Biochemist: We start with a 73-residue minibinder against a CRISPR-associated protein, possibly one domain of it.

Target: MAKIFLLFSHKLTEQQETELRKDWGIREIWYLPDNLQTIWSNVNPEVIQIRESLEVIFDFLQKNATPNDYVLVQGDYGAVVLVVQWCWKKGLIPLYGTTQRVAQETREGEHIRVERIFRHCRFRKYEKLINH

Starting binder: SEEELKERVLEQIQAWYREYFDDPEVLKLLSDLQYGIYRYGRSDAQVQKMYDAYEAHGGDLTIEQLIEALRRR

A model of the two together, with the target as the first chain:
């Protein structure tokens, strides 16, 4: 019975939650506690090294995750890289959501307004670079 | 204490994830409650109702009792 831990700054939409349950076989969805969510959502852009600030998040995953659990990892690019590597070391499966840009046209009188919006497409595993 | 109540309610939600693993409506309810507990606490009306129901049943709350409590205004 697989769990997913959300290192993610939003509430899952109904579409996203349905995909995780149906396509990924996930039953338990774990949002971060408020203190950890604050850390994840506010990785300091002014420091040179961030790894120590992430230790409490690694501790949380170490306590609660078991091998073959999933972690949704989206946020600061440097933090993502560290967490993905940590997940692989622990036998966890890091995921991210993909989006597609779509043009949305609306008619406003004699003009057509074109807006670009981002729509969730799917969840995808982070891929290891395979030697050989 | 408030923190102990939060912990016990979150443990109950985790237990219900395992019990209702094939019931999408219950699973959705559980994830929404967990989110509300972590982000809003008692300022979320559903969280307040769940806490009240949990205590009213002495920590022996069923999913059916929770659903009934959430349907009330």
């Amino acid at each position: 019975m697989a769990k997913i831990f959300l290192l993610f700054s939003h509430k899952l939409t109904e579409q996203q939650e349905t995909e995780l349950r149906k396509d990924w076989g996930i039953r338990e969805i774990w949002y971060l506690p408020d203190n950890l969510q604050t850390i994840w959502s506010n990785v300091n852009p002014e420091v040179i090294q961030i790894r120590e600030s992430l230790e409490v998040i690694f501790d949380f995953l170490q306590k609660n995750a078991t091998p073959n659990d999933y972690v949704l990892v989206q946020g600061d690019y440097g933090a993502v890289v560290l967490v993905v590597q940590w997940c692989w070391k622990k036998g966890l499966i890091p995921l991210y959501g993909t989006t597609q840009r779509v043009a949305q046209e609306t008619r406003e009188g004699e003009h057509i307004r074109v807006e670009r919006i981002f729509r969730h497409c799917r969840f995808r595993k982070y891929e290891k670079l395979i030697n050989h | 204490s408030e923190e102990e109540l939060k912990e016990r309610v979150l443990e109950q939600i985790q237990a219900w994830y395992r019990e209702y693993f094939d019931d999408p409506e219950v699973l959705k309810l559980l994830s929404d409650l967990q989110y509300g507990i972590y982000r809003y606490g008692r300022s979320d009306a559903q969280v307040q109702k769940m806490y009240d129901a949990y205590e009213a049943h002495g920590g022996d709350l069923t999913i059916e009792q929770l659903i009934e409590a959430l349907r009330r205004r």

How does the binder sit?

Structural biologist: Two helices and their connecting loop meet the target. The first helix lies against the target's strand at Glu28, Ile29 and Trp30. The second reaches from target Lys11 and Glu17 across to the target loop carrying Tyr31, Leu32 and Pro33. Every structure and binding effect we discuss is a computed prediction, not a measurement.

Biochemist: What do R18H and S31M do?

Structural biologist: Binder Arg18, in the first helix, forms a salt bridge with target Glu28, while binder Ser31, in the second, hydrogen-bonds to target Glu17. Predicted affinity is far lower, so the starting design remains our template, the best design so far. No reliable pose emerges, but histidine is mostly neutral and methionine lacks a hydroxyl, so both polar links may suffer.

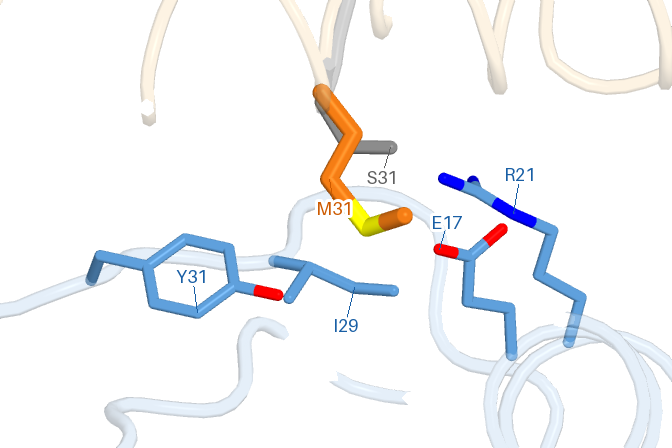
S31M near target Glu17, Arg21, Ile29 and Tyr31, with the old side chain gray, the new one orange and target residues blue. In every panel, a dashed line is a polar contact in that particular model; the description keeps to bonds found in a majority of the models.

Biochemist: And F21N with Y38H?

Structural biologist: The binder's loop residue Phe21 rests against target Met1 and Arg27, and its backbone hydrogen-bonds to that arginine. Binder Tyr38, in the second helix, covers target Tyr31, Leu32 and Pro33. The pair brings a predicted gain and enters the template. Both new residues keep those contacts, except the one to target Met1. The contacts don't explain the gain, and neither mutation can be credited alone.

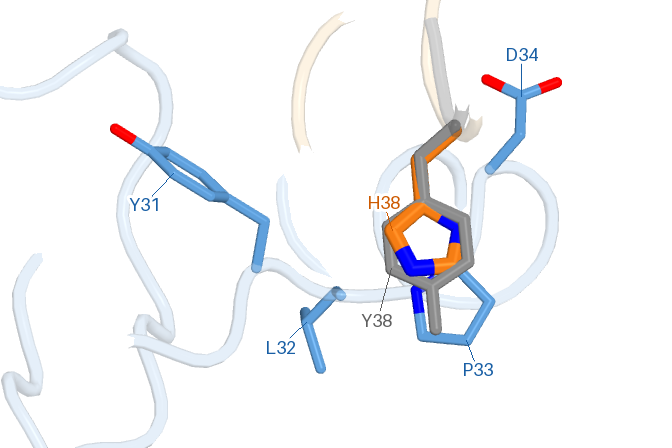
Y38H beside target Tyr31, Leu32, Pro33 and Asp34.

Biochemist: How about L27E and R39Q?

Structural biologist: Both sit in the second helix. Binder Leu27 touches target Arg21 and makes a backbone hydrogen bond to it. Binder Arg39 hydrogen-bonds to target Gln37 and the backbone of target Leu32. The calculation strongly disfavors this variant and cannot place it reliably. Glutamine may be too short to make both of arginine's bonds.

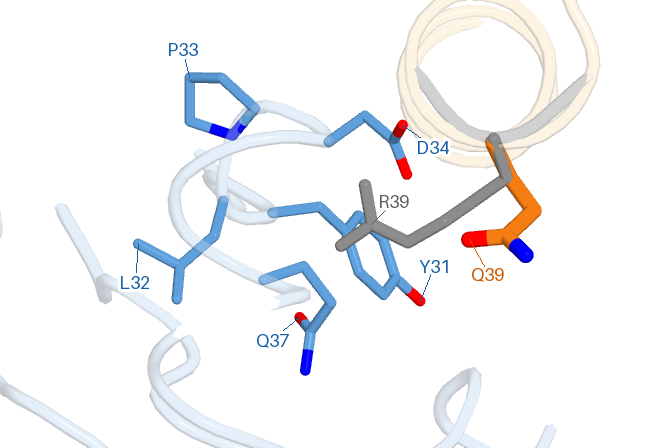
R39Q laid onto the template's pose, near target Leu32 and Gln37.

Biochemist: What if R39Q comes with Y17K?

Structural biologist: Then we also replace binder Tyr17, a first-helix residue that leans on target Glu28 and hydrogen-bonds to the backbone of target Ile29. There is a large predicted loss. The pose is uncertain, though disturbing two links to the target's backbone at once is a plausible cause.

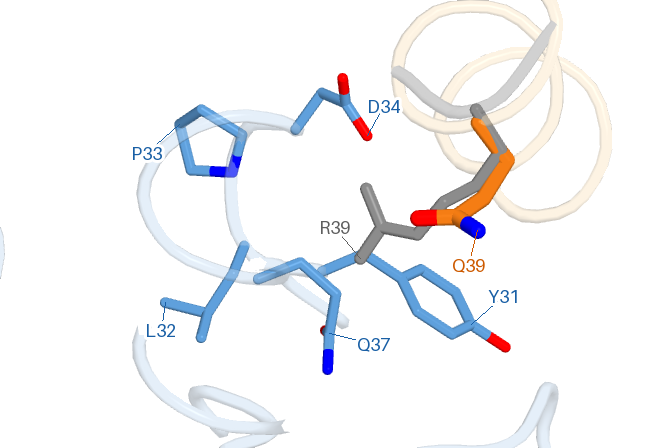
R39Q overlaid on the template's pose beside target Leu32, Pro33 and Gln37.

Biochemist: What happens with H38F and R39L?

Structural biologist: Binder His38 lies over the target's Tyr31 to Pro33 stretch, next to binder Arg39 and its hydrogen bonds. This pair is predicted to weaken binding greatly, and no dependable pose results. Leucine's side chain cannot hydrogen-bond, and extra hydrophobic surface may be a poor substitute at this partly polar site.

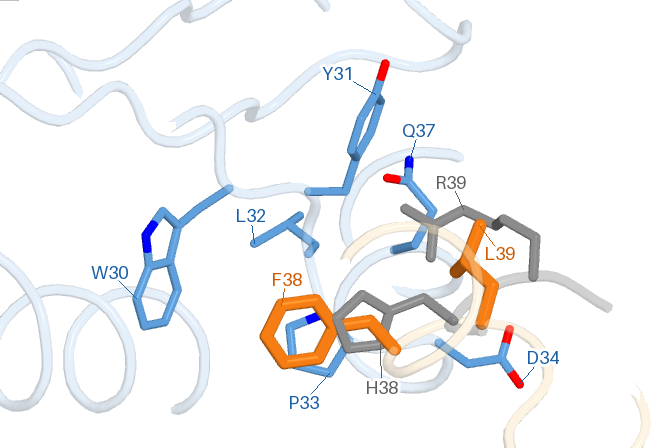
H38F and R39L with target Tyr31, Leu32, Pro33 and Gln37.

Biochemist: And K28R with Y35R?

Structural biologist: In the template's second helix, Lys28 touches target Glu14 and sits near the like charge of target Lys11. Binder Tyr35 nestles against target Lys11 and Tyr31. The variant is computed to be highly unfavorable. Its contacts are unresolved, but it may trade aromatic packing for repulsion from target Lys11.

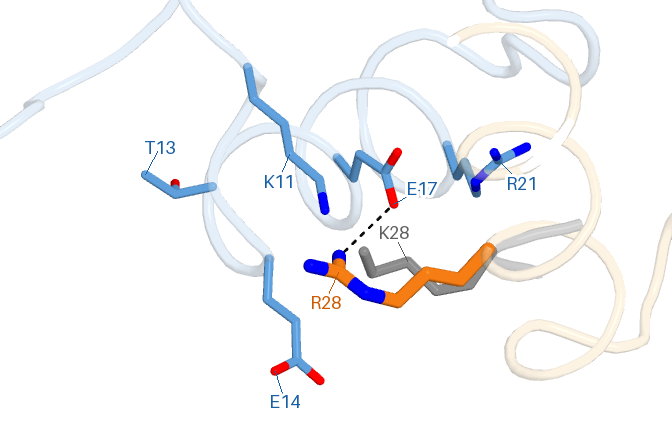
K28R near target Lys11, Glu14 and Glu17.

Biochemist: What about S31A and R39N?

Structural biologist: Binder Ser31 hydrogen-bonds to target Glu17, and binder Arg39 to target Leu32 and Gln37. Predicted affinity is much lower. The alanine only grazes target Glu17, Arg21 and Tyr31, and the asparagine finds no lasting partner. Binder Gln34 also loses its packing against target Trp30. A new salt bridge from binder Lys6 to target Asp34 apparently cannot make up for the missing hydrogen bonds.

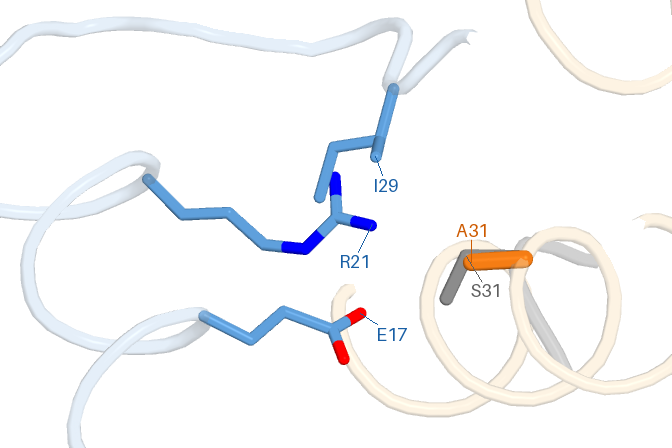
S31A beside target Glu17, Arg21 and Ile29.

Biochemist: How do D32K and R39M fare?

Structural biologist: Binder Asp32, in the second helix, forms a salt bridge with target Lys11, while binder Arg39 holds target Leu32 and Gln37. The predicted loss is large, with no trustworthy pose. Reversing the charge probably turns attraction into repulsion, and methionine offers length without arginine's hydrogen-bond donors.

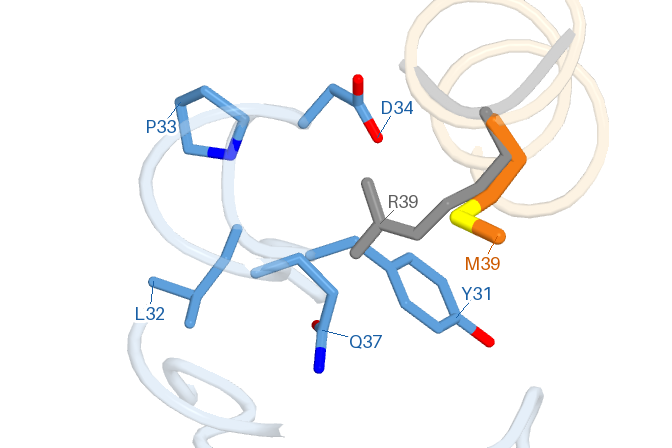
R39M laid onto the template's pose, near target Leu32 and Gln37.

Biochemist: And Y17H with Y35W?

Structural biologist: Binder Tyr17 meets target Glu28 and Ile29, and binder Tyr35 meets target Lys11 and Tyr31. The calculation heavily disfavors the pair and leaves its placement uncertain. Both replacements are aromatic, so a ring alone seems insufficient, and its size or reach may matter.

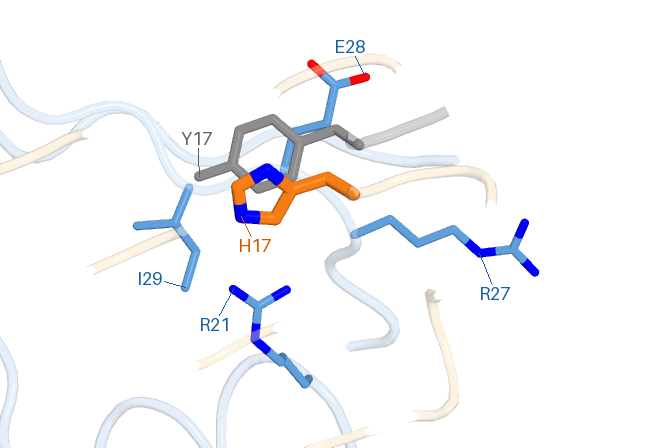
Y17H with target Arg21, Arg27, Glu28 and Ile29.

Biochemist: What do K28T and Y35I give?

Structural biologist: They replace the lysine touching target Glu14 and the tyrosine against target Lys11 and Tyr31. Binding is predicted to weaken sharply. There is no firm pose to inspect, but both new side chains are shorter and branch near the backbone, which could cost packing and helix stability.

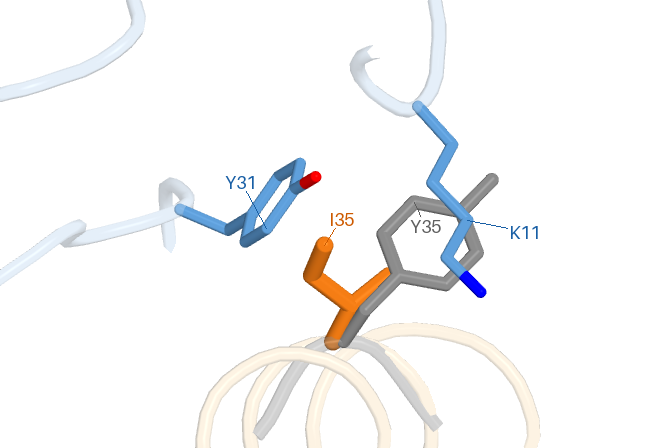
Y35I overlaid on the template's pose beside target Lys11 and Tyr31.

Biochemist: Suppose K28R comes with Q34R?

Structural biologist: Binder Lys28 touches target Glu14. Binder Gln34, further along the same helix, rests on target Trp30 and hydrogen-bonds to the backbone of target Ile29 and Tyr31. Predicted affinity is far lower, and the pose is unreliable. Glutamine's amide both donates and accepts hydrogen bonds, so it may suit that backbone better than arginine's longer, donor-only side chain.

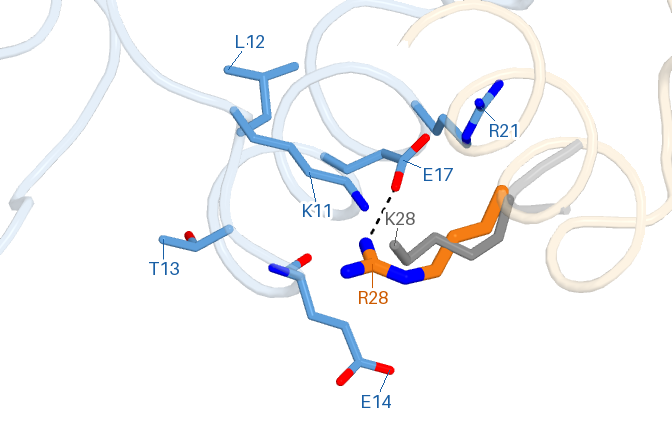
K28R among target Lys11, Glu14, Glu17 and Arg21.

Biochemist: And D32N with Y35K?

Structural biologist: Both original residues engage target Lys11, the aspartate by charge and the tyrosine by packing. The pair is computed to be very unfavorable, with no settled placement. Removing a negative charge and adding a positive one could repel that lysine, and the ring against target Tyr31 is gone too.

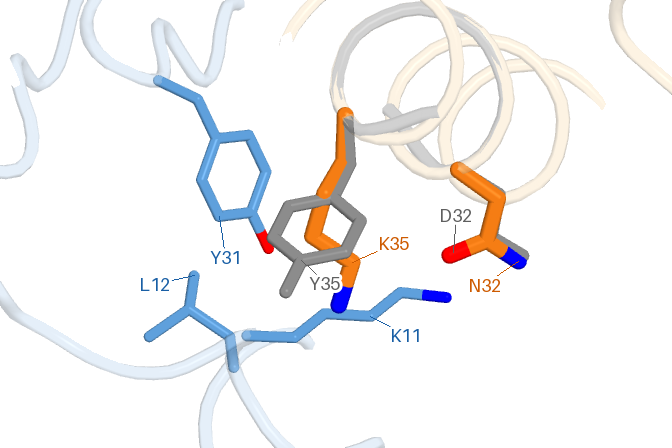
Y35K and D32N laid onto the template's pose, with target Lys11, Leu12 and Tyr31.

Biochemist: What about Y17F and R18N?

Structural biologist: Binder Tyr17 hydrogen-bonds to the backbone of target Ile29, while binder Arg18 only brushes target Glu28 in this template. A large predicted loss follows. The pose shifts, and neither new residue keeps a stable contact. Binder Gln34 loses its links to target Ile29 and Trp30, and binder His38 leaves target Leu32. Removing the hydroxyl without supplying another polar interaction may let the binder slip.

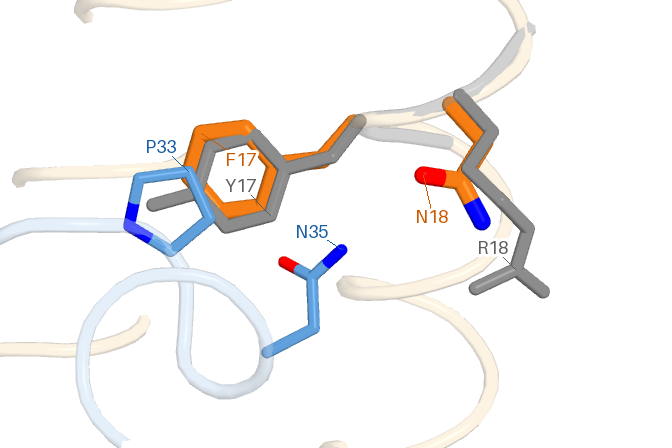
Y17F and R18N with target Pro33 and Asn35, the old binder laid onto the new pose.

Biochemist: How about N21Y and K28G?

Structural biologist: Binder Asn21 touches target Arg27 and makes a backbone hydrogen bond to it, while binder Lys28 meets target Glu14. The calculation strongly disfavors the variant and gives no clear pose. Glycine may loosen the helix. Bulk at binder position 21 is a less certain cause, since the starting design accommodates phenylalanine there.

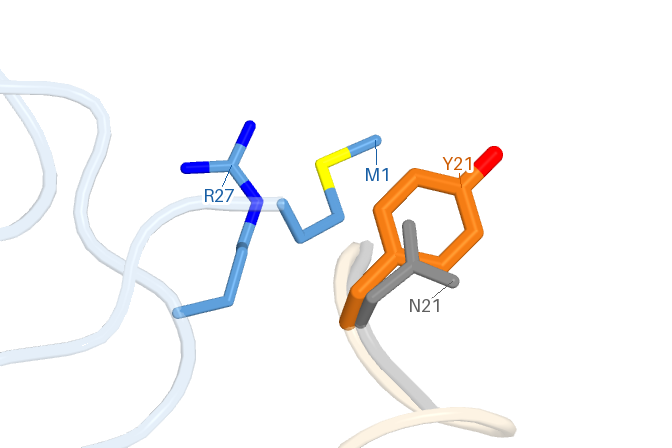
N21Y overlaid on the template's pose beside target Met1 and Arg27.

Biochemist: And Y17K with L27S?

Structural biologist: Binder Tyr17 lies against target Glu28 and Ile29, and binder Leu27 against target Arg21. Predicted affinity is much lower, and the new contacts cannot be assigned. Lysine may fail to replace the tyrosine's hold on the strand, while serine offers little surface for packing.

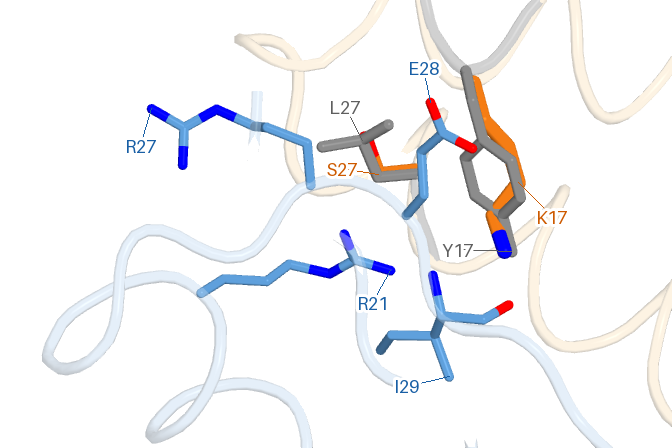
Y17K and L27S laid onto the template's pose, with target Arg21, Arg27, Glu28 and Ile29.

Biochemist: What do N21G and R39I do?

Structural biologist: They replace the asparagine beside target Arg27 and the arginine bonded to target Leu32 and Gln37. The pair is predicted to weaken binding substantially. Without a credible pose, I can only suggest that glycine makes the loop too mobile or that isoleucine's lack of side-chain hydrogen bonds is costly.

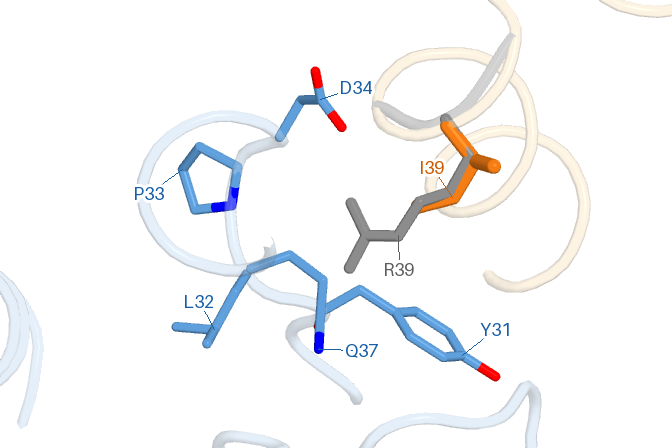
R39I overlaid on the template's pose near target Leu32, Pro33 and Gln37.

Biochemist: And S31R with R39Q?

Structural biologist: Binder Ser31 bonds to target Glu17, and binder Arg39 to target Leu32 and Gln37. The predicted loss is large. The binder docks differently, with its new arginine against target Pro33 and salt-bridged to target Asp34, and its glutamine just skimming target Lys63 and Asn64. Arginine may be too big for the serine's original site.

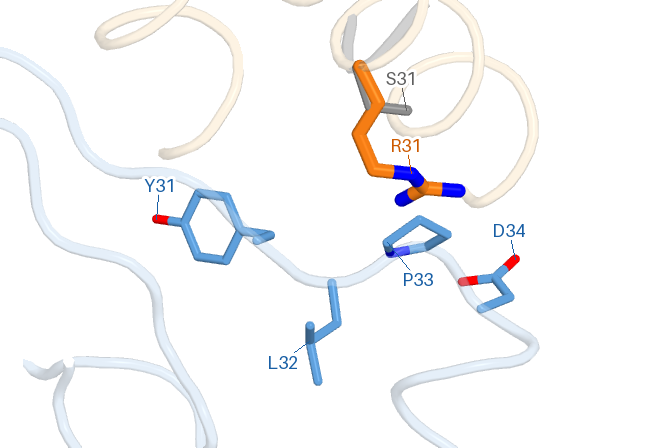
S31R with target Tyr31, Leu32, Pro33 and Asp34, the old binder laid onto the new pose.

Biochemist: What about Y17R and L27Q?

Structural biologist: Binder Tyr17 contacts target Glu28 and Ile29, and binder Leu27 contacts target Arg21. Predicted affinity is higher, and both mutations join the template. Binder Arg17 rests on target Ile29 and forms a salt bridge with target Glu17, despite the nearby positive charge of target Arg21. Binder Gln27 still lies against that target arginine, without the backbone hydrogen bond.

Meanwhile, binder Gln14 leaves target Trp30 for target Glu28 and takes over the hydrogen bond to the target's Ile29 backbone. Target Arg27 gains packing from binder Arg18 but loses its hydrogen bond to binder Asn21, and binder Asp32 is no longer close to the like charge of target Glu17. Better charge pairing with the strand still held may explain the gain, though neither mutation is tested alone.

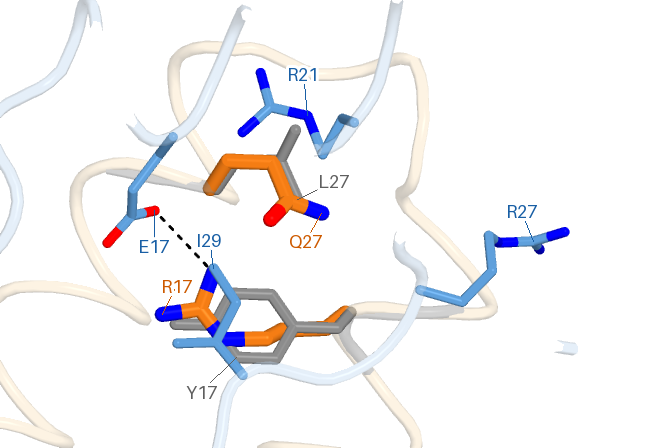
Y17R and L27Q with target Glu17, Arg21, Arg27 and Ile29, the old binder laid onto the new pose.

Biochemist: And R17A with Y35L?

Structural biologist: Binder Arg17 pairs with target Glu17 and touches target Ile29, while binder Tyr35 lies against target Lys11 and Tyr31. This variant is computed to be highly unfavorable, so the template stays. No convincing pose appears, possibly because alanine cannot form the salt bridge and leucine lacks tyrosine's flat face.

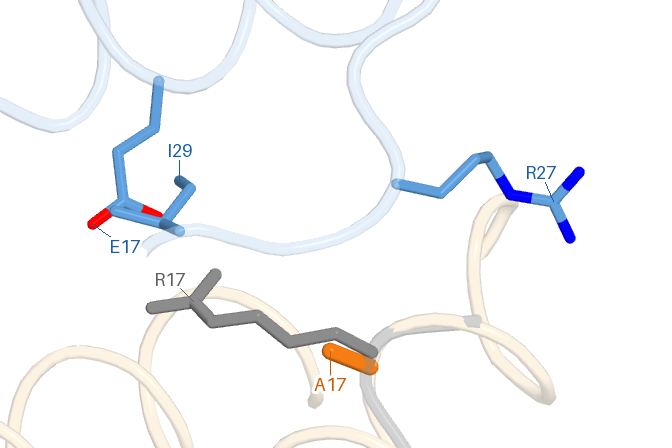
R17A laid onto the template's pose near target Glu17, Arg27 and Ile29.

Biochemist: Which design comes out best overall?

Structural biologist: The one carrying F21N, Y38H, Y17R and L27Q. Its predicted affinity is far higher than the starting design's, and its interface is modelled with confidence.

Final binder: SEEELKERVLEQIQAWRREYNDDPEVQKLLSDLQYGIHRYGRSDAQVQKMYDAYEAHGGDLTIEQLIEALRRR

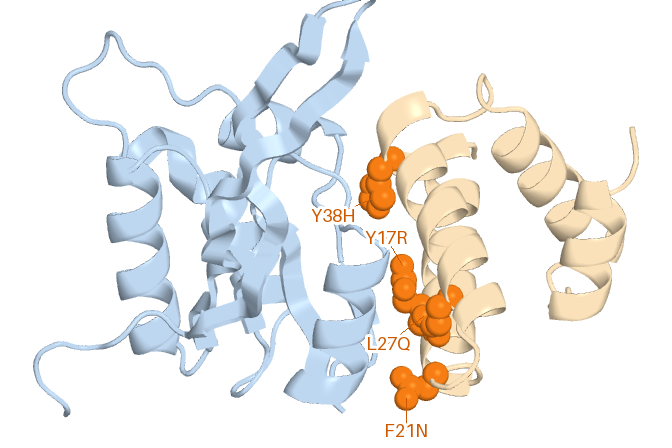
The whole final complex, with the target pale blue, the binder pale orange and side chains that differ from the start as orange spheres.

Biochemist: So what does this target want from a binder?

Structural biologist: The predictions favor complementary charges, with binder Arg17 facing target Glu17, binder Arg18 facing target Glu28, and binder Asp32 facing target Lys11. They favor glutamines at binder positions 14 and 34 to hydrogen-bond to the target's Ile29 backbone, and a small hydroxyl side chain at binder position 31 to reach target Lys11 and Glu17. The rings of binder Tyr35 and His38 cover target Tyr31, while the binder's neutral amides Asn21 and Gln27 lie against target Arg27 and Arg21, respectively.

The predictions also favor keeping binder Arg39, although in the final model it retains only its packing against target Gln37. Every variant replacing binder Lys28, Ser31, Tyr35 or Arg39 shows a large predicted loss, but the mutations all come in pairs, so individual blame is uncertain. With that caution, the calculations argue against adding positive charge near target Lys11, putting bulk at binder position 31, or removing hydrogen bonds to the target's backbone without replacing them.